Scientist: A bulky tryptophan stands out among the small alanines at this site on the phage gp6-like head-tail connector protein from Rhodovulum.

The target sequence is: MILEETPPPGVSVEAYKRASHWEGDADDARIGACLAAAQSAVETATRRPLTPRRVCFETAAGQGRRWWVPVAPVRALLGVSWSGGELSAEAARLLFPDSEPQILFAPGAFAGVPEGAALSIVLDVGPDTVPPTLAQAVILIARDWLDAGIAIETVESPRIAFGARALIRQMRYRRPGIWCRR

The starting minibinder, 71 residues long, is: SLARRRLRRLVEDADSLSPAEIGRRASAIIMQYPEVGDELGPEFLEAMVRAFLGSPKGKEELLEIIRKYLS

A model of the two together, with the target as the first chain:
Amino acid sequence: MILEETPPPGVSVEAYKRASHWEGDADDARIGACLAAAQSAVETATRRPLTPRRVCFETAAGQGRRWWVPVAPVRALLGVSWSGGELSAEAARLLFPDSEPQILFAPGAFAGVPEGAALSIVLDVGPDTVPPTLAQAVILIARDWLDAGIAIETVESPRIAFGARALIRQMRYRRPGIWCRR
Amino acid sequence: SLARRRLRRLVEDADSLSPAEIGRRASAIIMQYPEVGDELGPEFLEAMVRAFLGSPKGKEELLEIIRKYLS
Repeated sequence: MILEETPPPGVSVEAYKRASHWEGDADDARIGACLAAAQSAVETATRRPLTPRRVCFETAAGQGRRWWVPVAPVRALLGVSWSGGELSAEAARLLFPDSEPQILFAPGAFAGVPEGAALSIVLDVGPDTVPPTLAQAVILIARDWLDAGIAIETVESPRIAFGARALIRQMRYRRPGIWCRR
Repeated sequence: SLARRRLRRLVEDADSLSPAEIGRRASAIIMQYPEVGDELGPEFLEAMVRAFLGSPKGKEELLEIIRKYLS
């Protein structure tokens, strides 16, 4: 089950105002909304949570021994379960948490688990400190949207600026695969 | 697939959800299934952002992209 709570902000309203030389407090709510949306866009585009949070990923059993986490970095493996119970703590191991996070399942980890059963994999994900490159991407995107003012209702879709796209591409996590037999 | 099931449920629930809630839920789904986000394309990300910011037009565009994907 994915946690649907709003994640902690990676760029505060105060940090944004400082970076953009924004004066006054009248726009704090609007700035905050744009920063939250920009963070969501950056996280989705890079596959990198910018701040720590707990997430639950669902996948089907019987696809191999190694499952590649869809996001990076991972802080901890908190548990693996299915409708019949939880796997033992020794059944699964988190490897390469910062670079290519993956769960390696021990031989026999799925004993008694039906083929195709829905697995719930609960992880603590996100970095201890927001990467400065991605914080900058959030700022650039939010600035463009705030500069457009109320352009969200306009005919043209908001664009992610070339500079922010370059930062996203530089930092994008590339999942090596989904499942591996080995 | 689990991703398609979640997207279908989002579309089914859409009339009872605000644009911001739809945007939030779409983001959560794509974070869990980023390969699906790649298949949905850049227009999805833009519509998701507008919905997240409360745009009814953003909600409509997001749902249209999802419906095309599911069809």

How do they fit together?

Colleague: Every structure and outcome here is computed, so the verdicts reflect predictions rather than measured affinities. The binder's helix 4 lies against target Ala37, Ala41 and that tryptophan, Trp145. Helix 2 meets target Ser40, Glu43 and Thr44, while helix 3 offers acidic side chains to target arginines. Each variant is compared with the baseline, the best design so far.

Scientist: What does R50Y do? In helix 4, binder Arg50 hydrogen-bonds to target Ser157 and rests against Pro158.

Colleague: Predicted binding is essentially unchanged, so the baseline stays. The tyrosine lies along target Val155, Ser157 and Pro158 and bonds to the Glu156 backbone, apparently trading one hold on this loop for a comparable one.

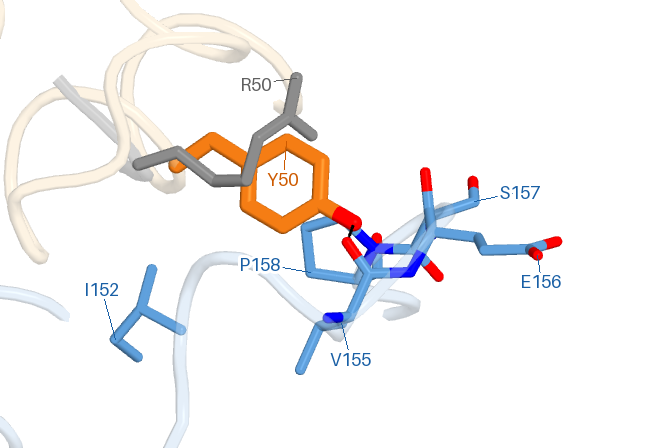
R50Y is shown beside target Val155 through Pro158, with the old side chain gray, the new one orange and target residues blue. Each close-up shows one of several predicted models, with close polar atoms joined by dashes; the description keeps to bonds found in a majority of the models.

Scientist: And M31L, in helix 2? Binder Met31 sits against target Glu43, Pro49 and Val71.

Colleague: It is predicted to be tolerated, but isn't kept. Leucine only grazes target Glu43, Arg53, Phe57 and Val71, so staying hydrophobic may be enough here.

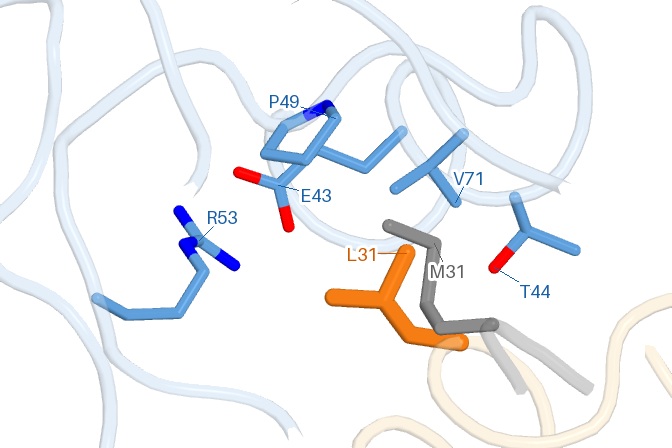
M31L appears with target Glu43, Pro49 and Val71.

Scientist: What about D38W with M48I? Binder Asp38 forms salt bridges with target Arg47 and Arg172, while binder Met48 brushes target Ser40 and Thr44.

Colleague: The pair is predicted to diminish binding and is dropped. No reliable bound arrangement emerges. Losing the salt bridges is a plausible cause, though this variant cannot separate the edits.

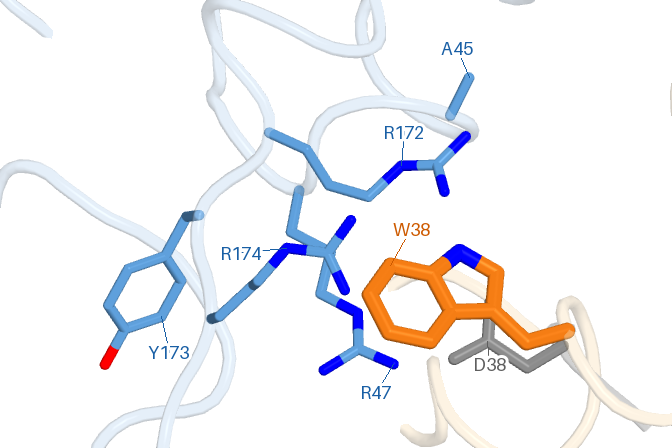
D38W is drawn near target Arg47, Arg172 and Arg174.

Scientist: Binder Gln32, in helix 2, leans on target Phe57. How does Q32I fare?

Colleague: The modelled interaction holds steady, and the baseline stands. Isoleucine also contacts target Phe57, which probably makes it an adequate substitute in this setting.

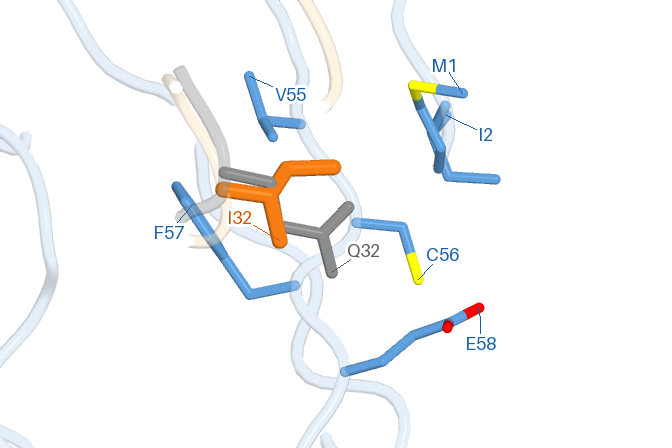
Q32I is shown with target Met1, Phe57 and Glu58.

Scientist: Take I30Q with P34E. Binder Ile30 touches target Thr44. Binder Pro34 nestles against target Arg47 and Pro70, with its backbone bonded to that arginine.

Colleague: The modelled interaction gets much weaker, and neither edit stays. The binder cannot be placed with confidence. Both edits put polar groups where nonpolar ones were packed, and burying those costs favorable contact with water, so either could be responsible.

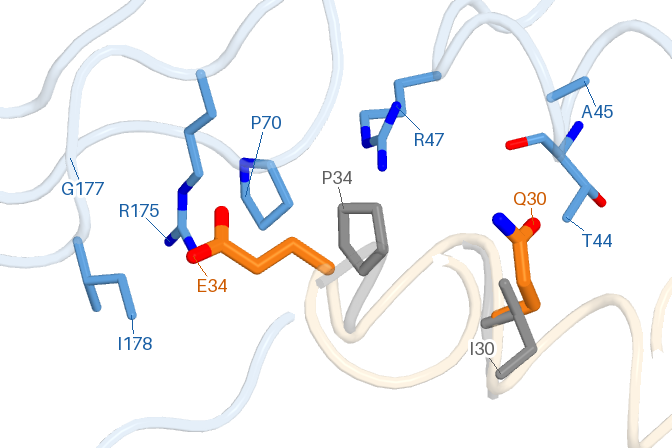
I30Q and P34E are laid onto the earlier design's pose, near target Thr44, Arg47 and Pro70.

Scientist: What happens with S27R and R50G? Binder Ser27 hydrogen-bonds to target Ser40, and binder Arg50 still meets target Ser157 and Pro158.

Colleague: Together they are predicted to boost binding greatly, and this becomes the baseline. Binder Arg27 bonds to target Ser40 and Thr44 and pairs with Glu43, though it approaches the target's positive Arg53. Binder Gly50 hardly reaches target Pro158. Elsewhere, binder Asp38 gains a salt bridge to target Arg174, and binder Leu45 meets target Ile160. The new polar contacts could help, or removing a long side chain could let helix 4 settle.

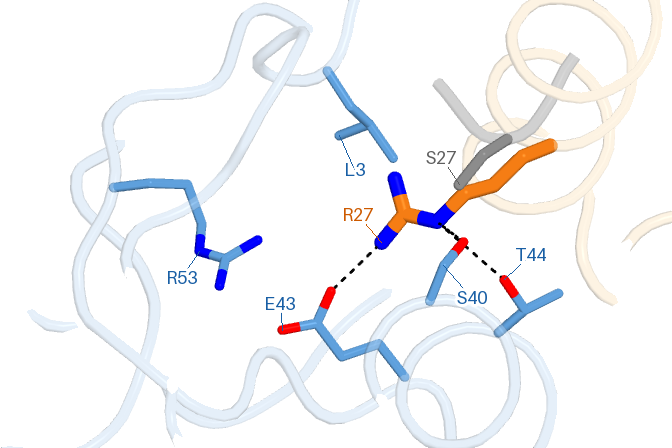
S27R appears among target Ser40, Glu43, Thr44 and Arg53.

Scientist: How about Q32I on this baseline? Binder Gln32 now bonds to the backbone of target Met1 and Glu58, besides touching Phe57.

Colleague: Here it is predicted to be severely damaging, so glutamine stays. Isoleucine touches target Ile2, but its side chain cannot hydrogen-bond. The same edit probably costs more now because the amide has acquired partners.

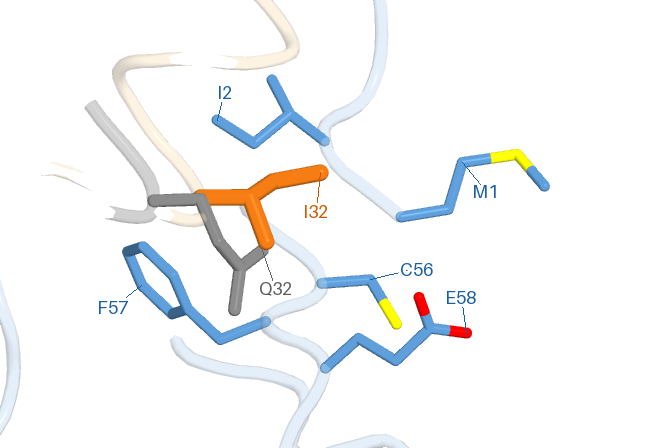
Q32I is drawn beside target Met1, Ile2 and Glu58.

Scientist: In helix 4, binder Val49 contacts target Ala41 and Trp145. What does V49E do?

Colleague: Predicted binding diminishes sharply, and the edit is discarded. There is no dependable structure to inspect, but a carboxylate would likely be costly to bury against this nonpolar patch.

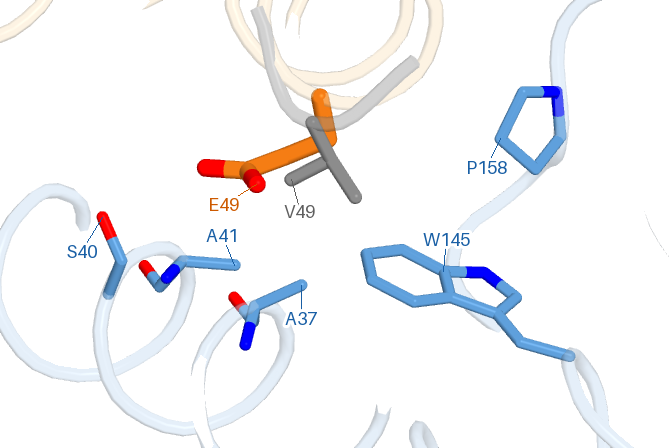
V49E is shown with target Ala37, Ala41 and Trp145.

Scientist: And P34L with E46D? Binder Pro34 meets target Arg47 and Pro70. Binder Glu46 lies along target Arg159 and Ile160, bonding to the latter's backbone.

Colleague: This pair is predicted to be very damaging and is set aside. Its placement is uncertain. Aspartate may be too short to keep the backbone bond, or helix 3 may need proline's rigid shape. Neither edit is assessed alone.

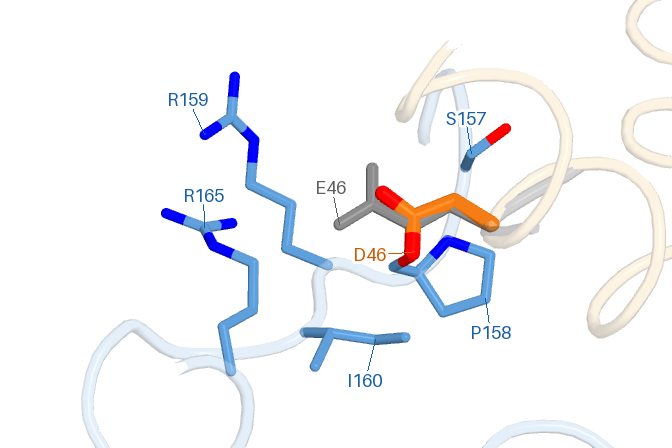
E46D is laid onto the earlier design's pose, beside target Arg159, Ile160 and Arg165.

Scientist: Binder Ala26, in helix 2, has no consistent contact with the target. What comes of A26L?

Colleague: The modelled interaction gets stronger, and A26L joins the baseline. Leucine makes no consistent target contact either. Binder Phe44 now meets target Thr44 and Ala45, and binder Met31 reaches target Val71, while some other helix 2 contacts lapse. The effect may run through the binder's internal packing, but the contacts don't establish that.

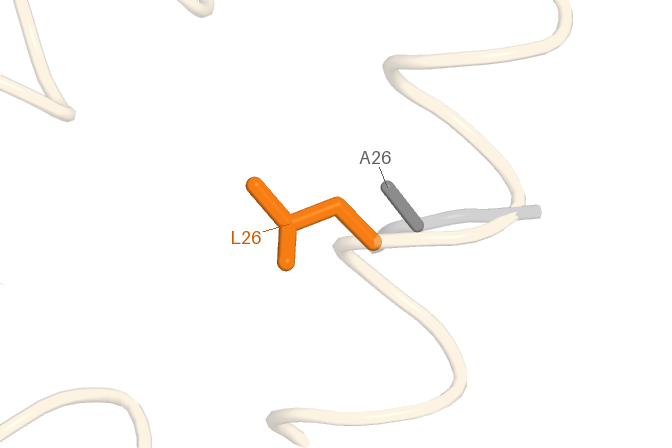
A26L is shown with no target residue close enough to draw.

Scientist: What about V49Y? Binder Val49 now rests on target Ile141 and Trp145.

Colleague: It is predicted to diminish binding, so valine remains. Tyrosine keeps those partners and adds target Ala37, Ala38 and Pro158, but binder Met48 loses target Ala41, and binder Leu53 trades target Ala33 for Ile152. The large ring may displace its neighbors. Taken with V49E, this suggests a preference for a compact nonpolar side chain.

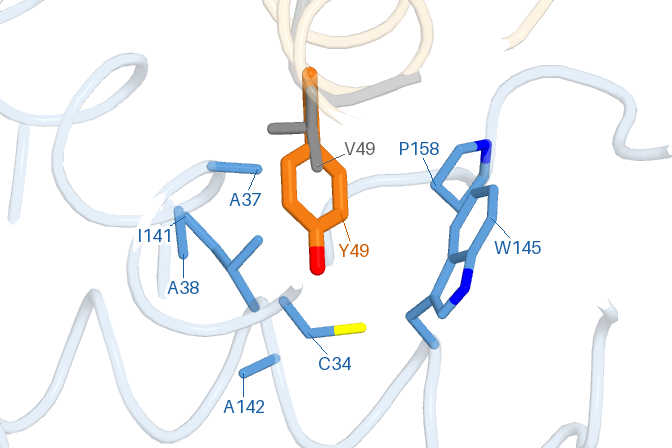
V49Y appears among target Ala37, Ile141, Trp145 and Pro158.

Scientist: Consider R27S. Binder Arg27 bonds to the target's Ser40 backbone and pairs with its Glu43, close to its Arg53.

Colleague: Returning to serine is predicted to be advantageous and is carried forward. Serine touches and hydrogen-bonds to target Thr44, while binder Ala28 and Gln32 gain bonds to the backbone of target Met1. Relief from repulsion by target Arg53 may outweigh the lost salt bridge. This also hints that R50G drove the earlier paired gain, although A26L has since changed the context.

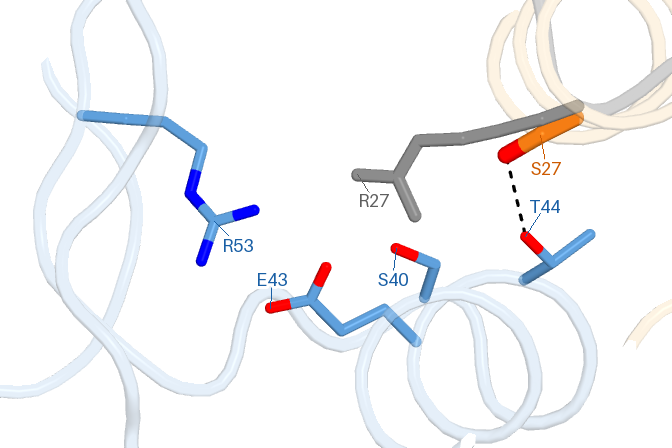
R27S is drawn with target Ser40, Glu43, Thr44 and Arg53.

Scientist: Binder Leu45, in helix 4, touches target Ala41 and Ile160. How does L45I compare?

Colleague: Predicted binding is about level, and leucine stays. Isoleucine keeps target Ile160 and meets Ala45 and Ile168, so an equally large hydrophobic group seems to serve.

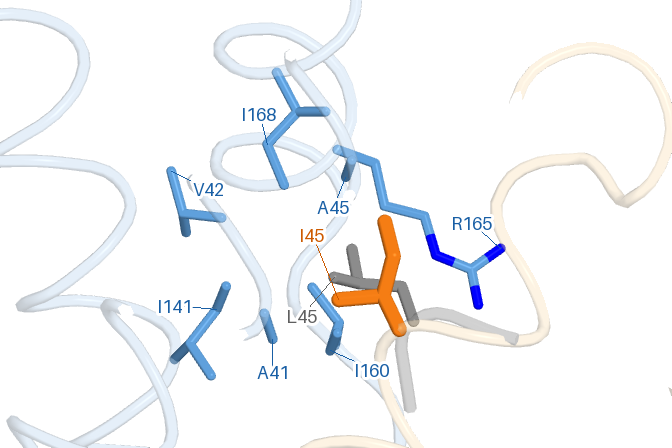
L45I is shown near target Ala41, Ala45, Ile160 and Ile168.

Scientist: And L45V, replacing that same leucine between target Ala41 and Ile160?

Colleague: The modelled interaction gets far weaker, leaving the baseline as it is. Valine keeps only target Ala41, and helix 2 contacts rearrange, with binder Ser27 losing target Thr44. Since isoleucine also branches near the backbone, the likelier problem is valine's shorter reach toward target Ile160.

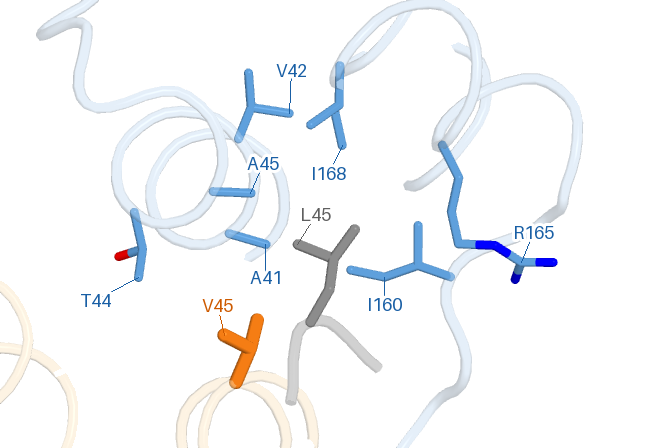
L45V appears beside target Ala41 and Ile160.

Scientist: What does M48I do alone? In helix 4, binder Met48 now lies against target Ala41 and Thr44.

Colleague: It is predicted to be tolerated, without a gain to carry forward. Isoleucine retains target Ala41, which may suffice. That points toward D38W as the trouble in the earlier pair, though the baseline differs.

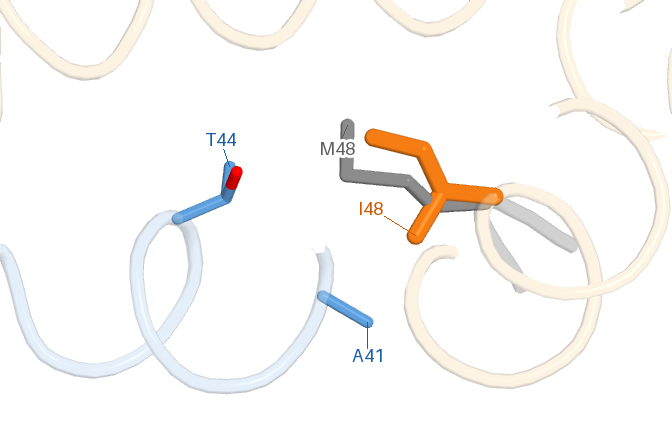
M48I is drawn with target Ala41 and Thr44.

Scientist: Binder Met31 now touches target Met1, Glu43, Thr44, Arg47 and Val71. What about M31Q?

Colleague: That is predicted to diminish binding greatly, so methionine stays. Glutamine keeps just target Met1 and Val71, and binder Ala28 loses its backbone bond to the target. Leucine's tolerance on the starting design, despite light contact, suggests that polarity is the problem.

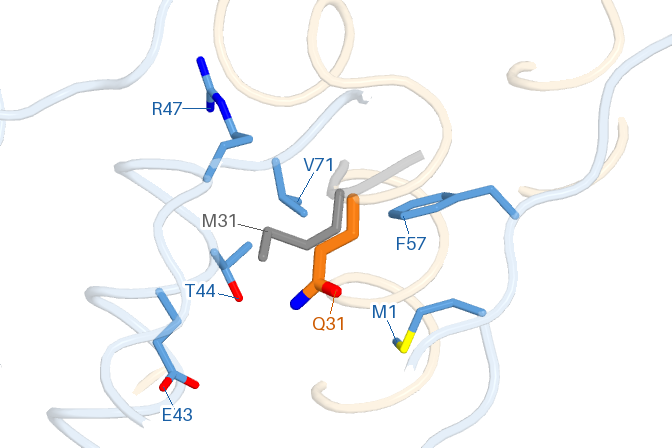
M31Q is shown among target Met1, Glu43, Thr44, Arg47 and Val71.

Scientist: How do F52Y and K57R fare together? Binder Phe52 covers target Ala37 and Ser40, and binder Lys57, in helix 5, touches target Glu156.

Colleague: They are predicted to be highly damaging, and neither is kept. Tyrosine retains the same partners, arginine moves to target Val155, and binder Ala28 and Gln32 lose their bonds to target Met1. An awkwardly buried hydroxyl or the altered loop contact might shift the binder, but the blame cannot be assigned.

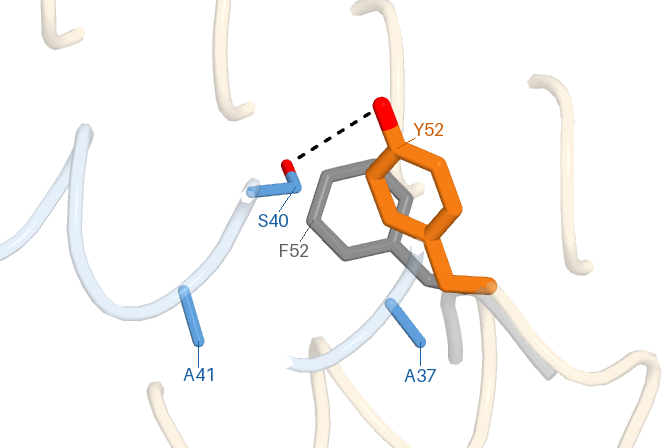
F52Y appears against target Ala37, Ser40 and Ala41.

Scientist: And S27W with F52I? Binder Ser27 bonds to target Thr44, while binder Phe52 contacts target Ala37 and Ser40.

Colleague: The modelled interaction is about as strong as before, so the baseline holds. Tryptophan spreads over target Ser40, Glu43, Thr44, Arg53 and Val55, bonding to Glu43. Isoleucine keeps only target Ala37, and contacts with target Met1 disappear. Gains and losses may cancel, and binder position 27 evidently has room for bulk in this pairing.

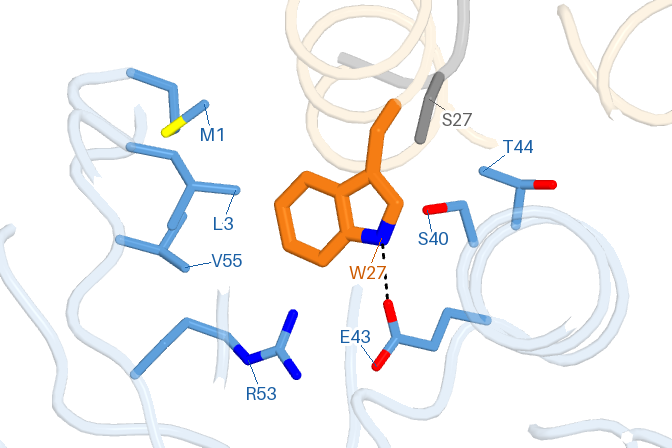
S27W is drawn with target Ser40, Glu43, Thr44, Arg53 and Val55.

Scientist: Which design comes out best overall?

Colleague: The one carrying A26L and R50G, with serine restored at binder position 27. It is predicted to bind far better than the start, and its interface is modelled with confidence.

Its sequence is: SLARRRLRRLVEDADSLSPAEIGRRLSAIIMQYPEVGDELGPEFLEAMVGAFLGSPKGKEELLEIIRKYLS

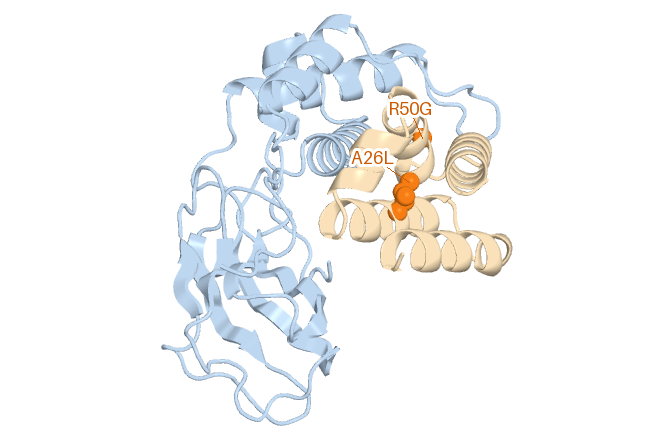
The whole final complex shows the target in pale blue and the binder in pale orange, with side chains that differ from the start as orange spheres.

Scientist: So what does this target want from a binder?

Colleague: The predictions favor a hydrophobic helix 4 with carefully sized side chains. Binder position 45 suits leucine or isoleucine, long enough to reach target Ile160, while binder position 49 suits compact valine against target Ile141 and Trp145. Binder Phe52 and Leu53 extend that face over target Ala37.

In helix 2, they favor a nonpolar residue at binder position 31, glutamine at 32 where it can bond to the target backbone, and an uncharged residue at 27, near target Arg53. Binder Leu26 and Gly50 belong to the favored combination, probably through indirect effects. Paired edits give more tentative support for keeping binder Ile30, Pro34 and Glu46, and an acid at position 38 facing target Arg47.

On the binder, the predictions argue against charge or a large ring at 49, shortening at 45, a polar amide at 31, and combining F52Y with K57R.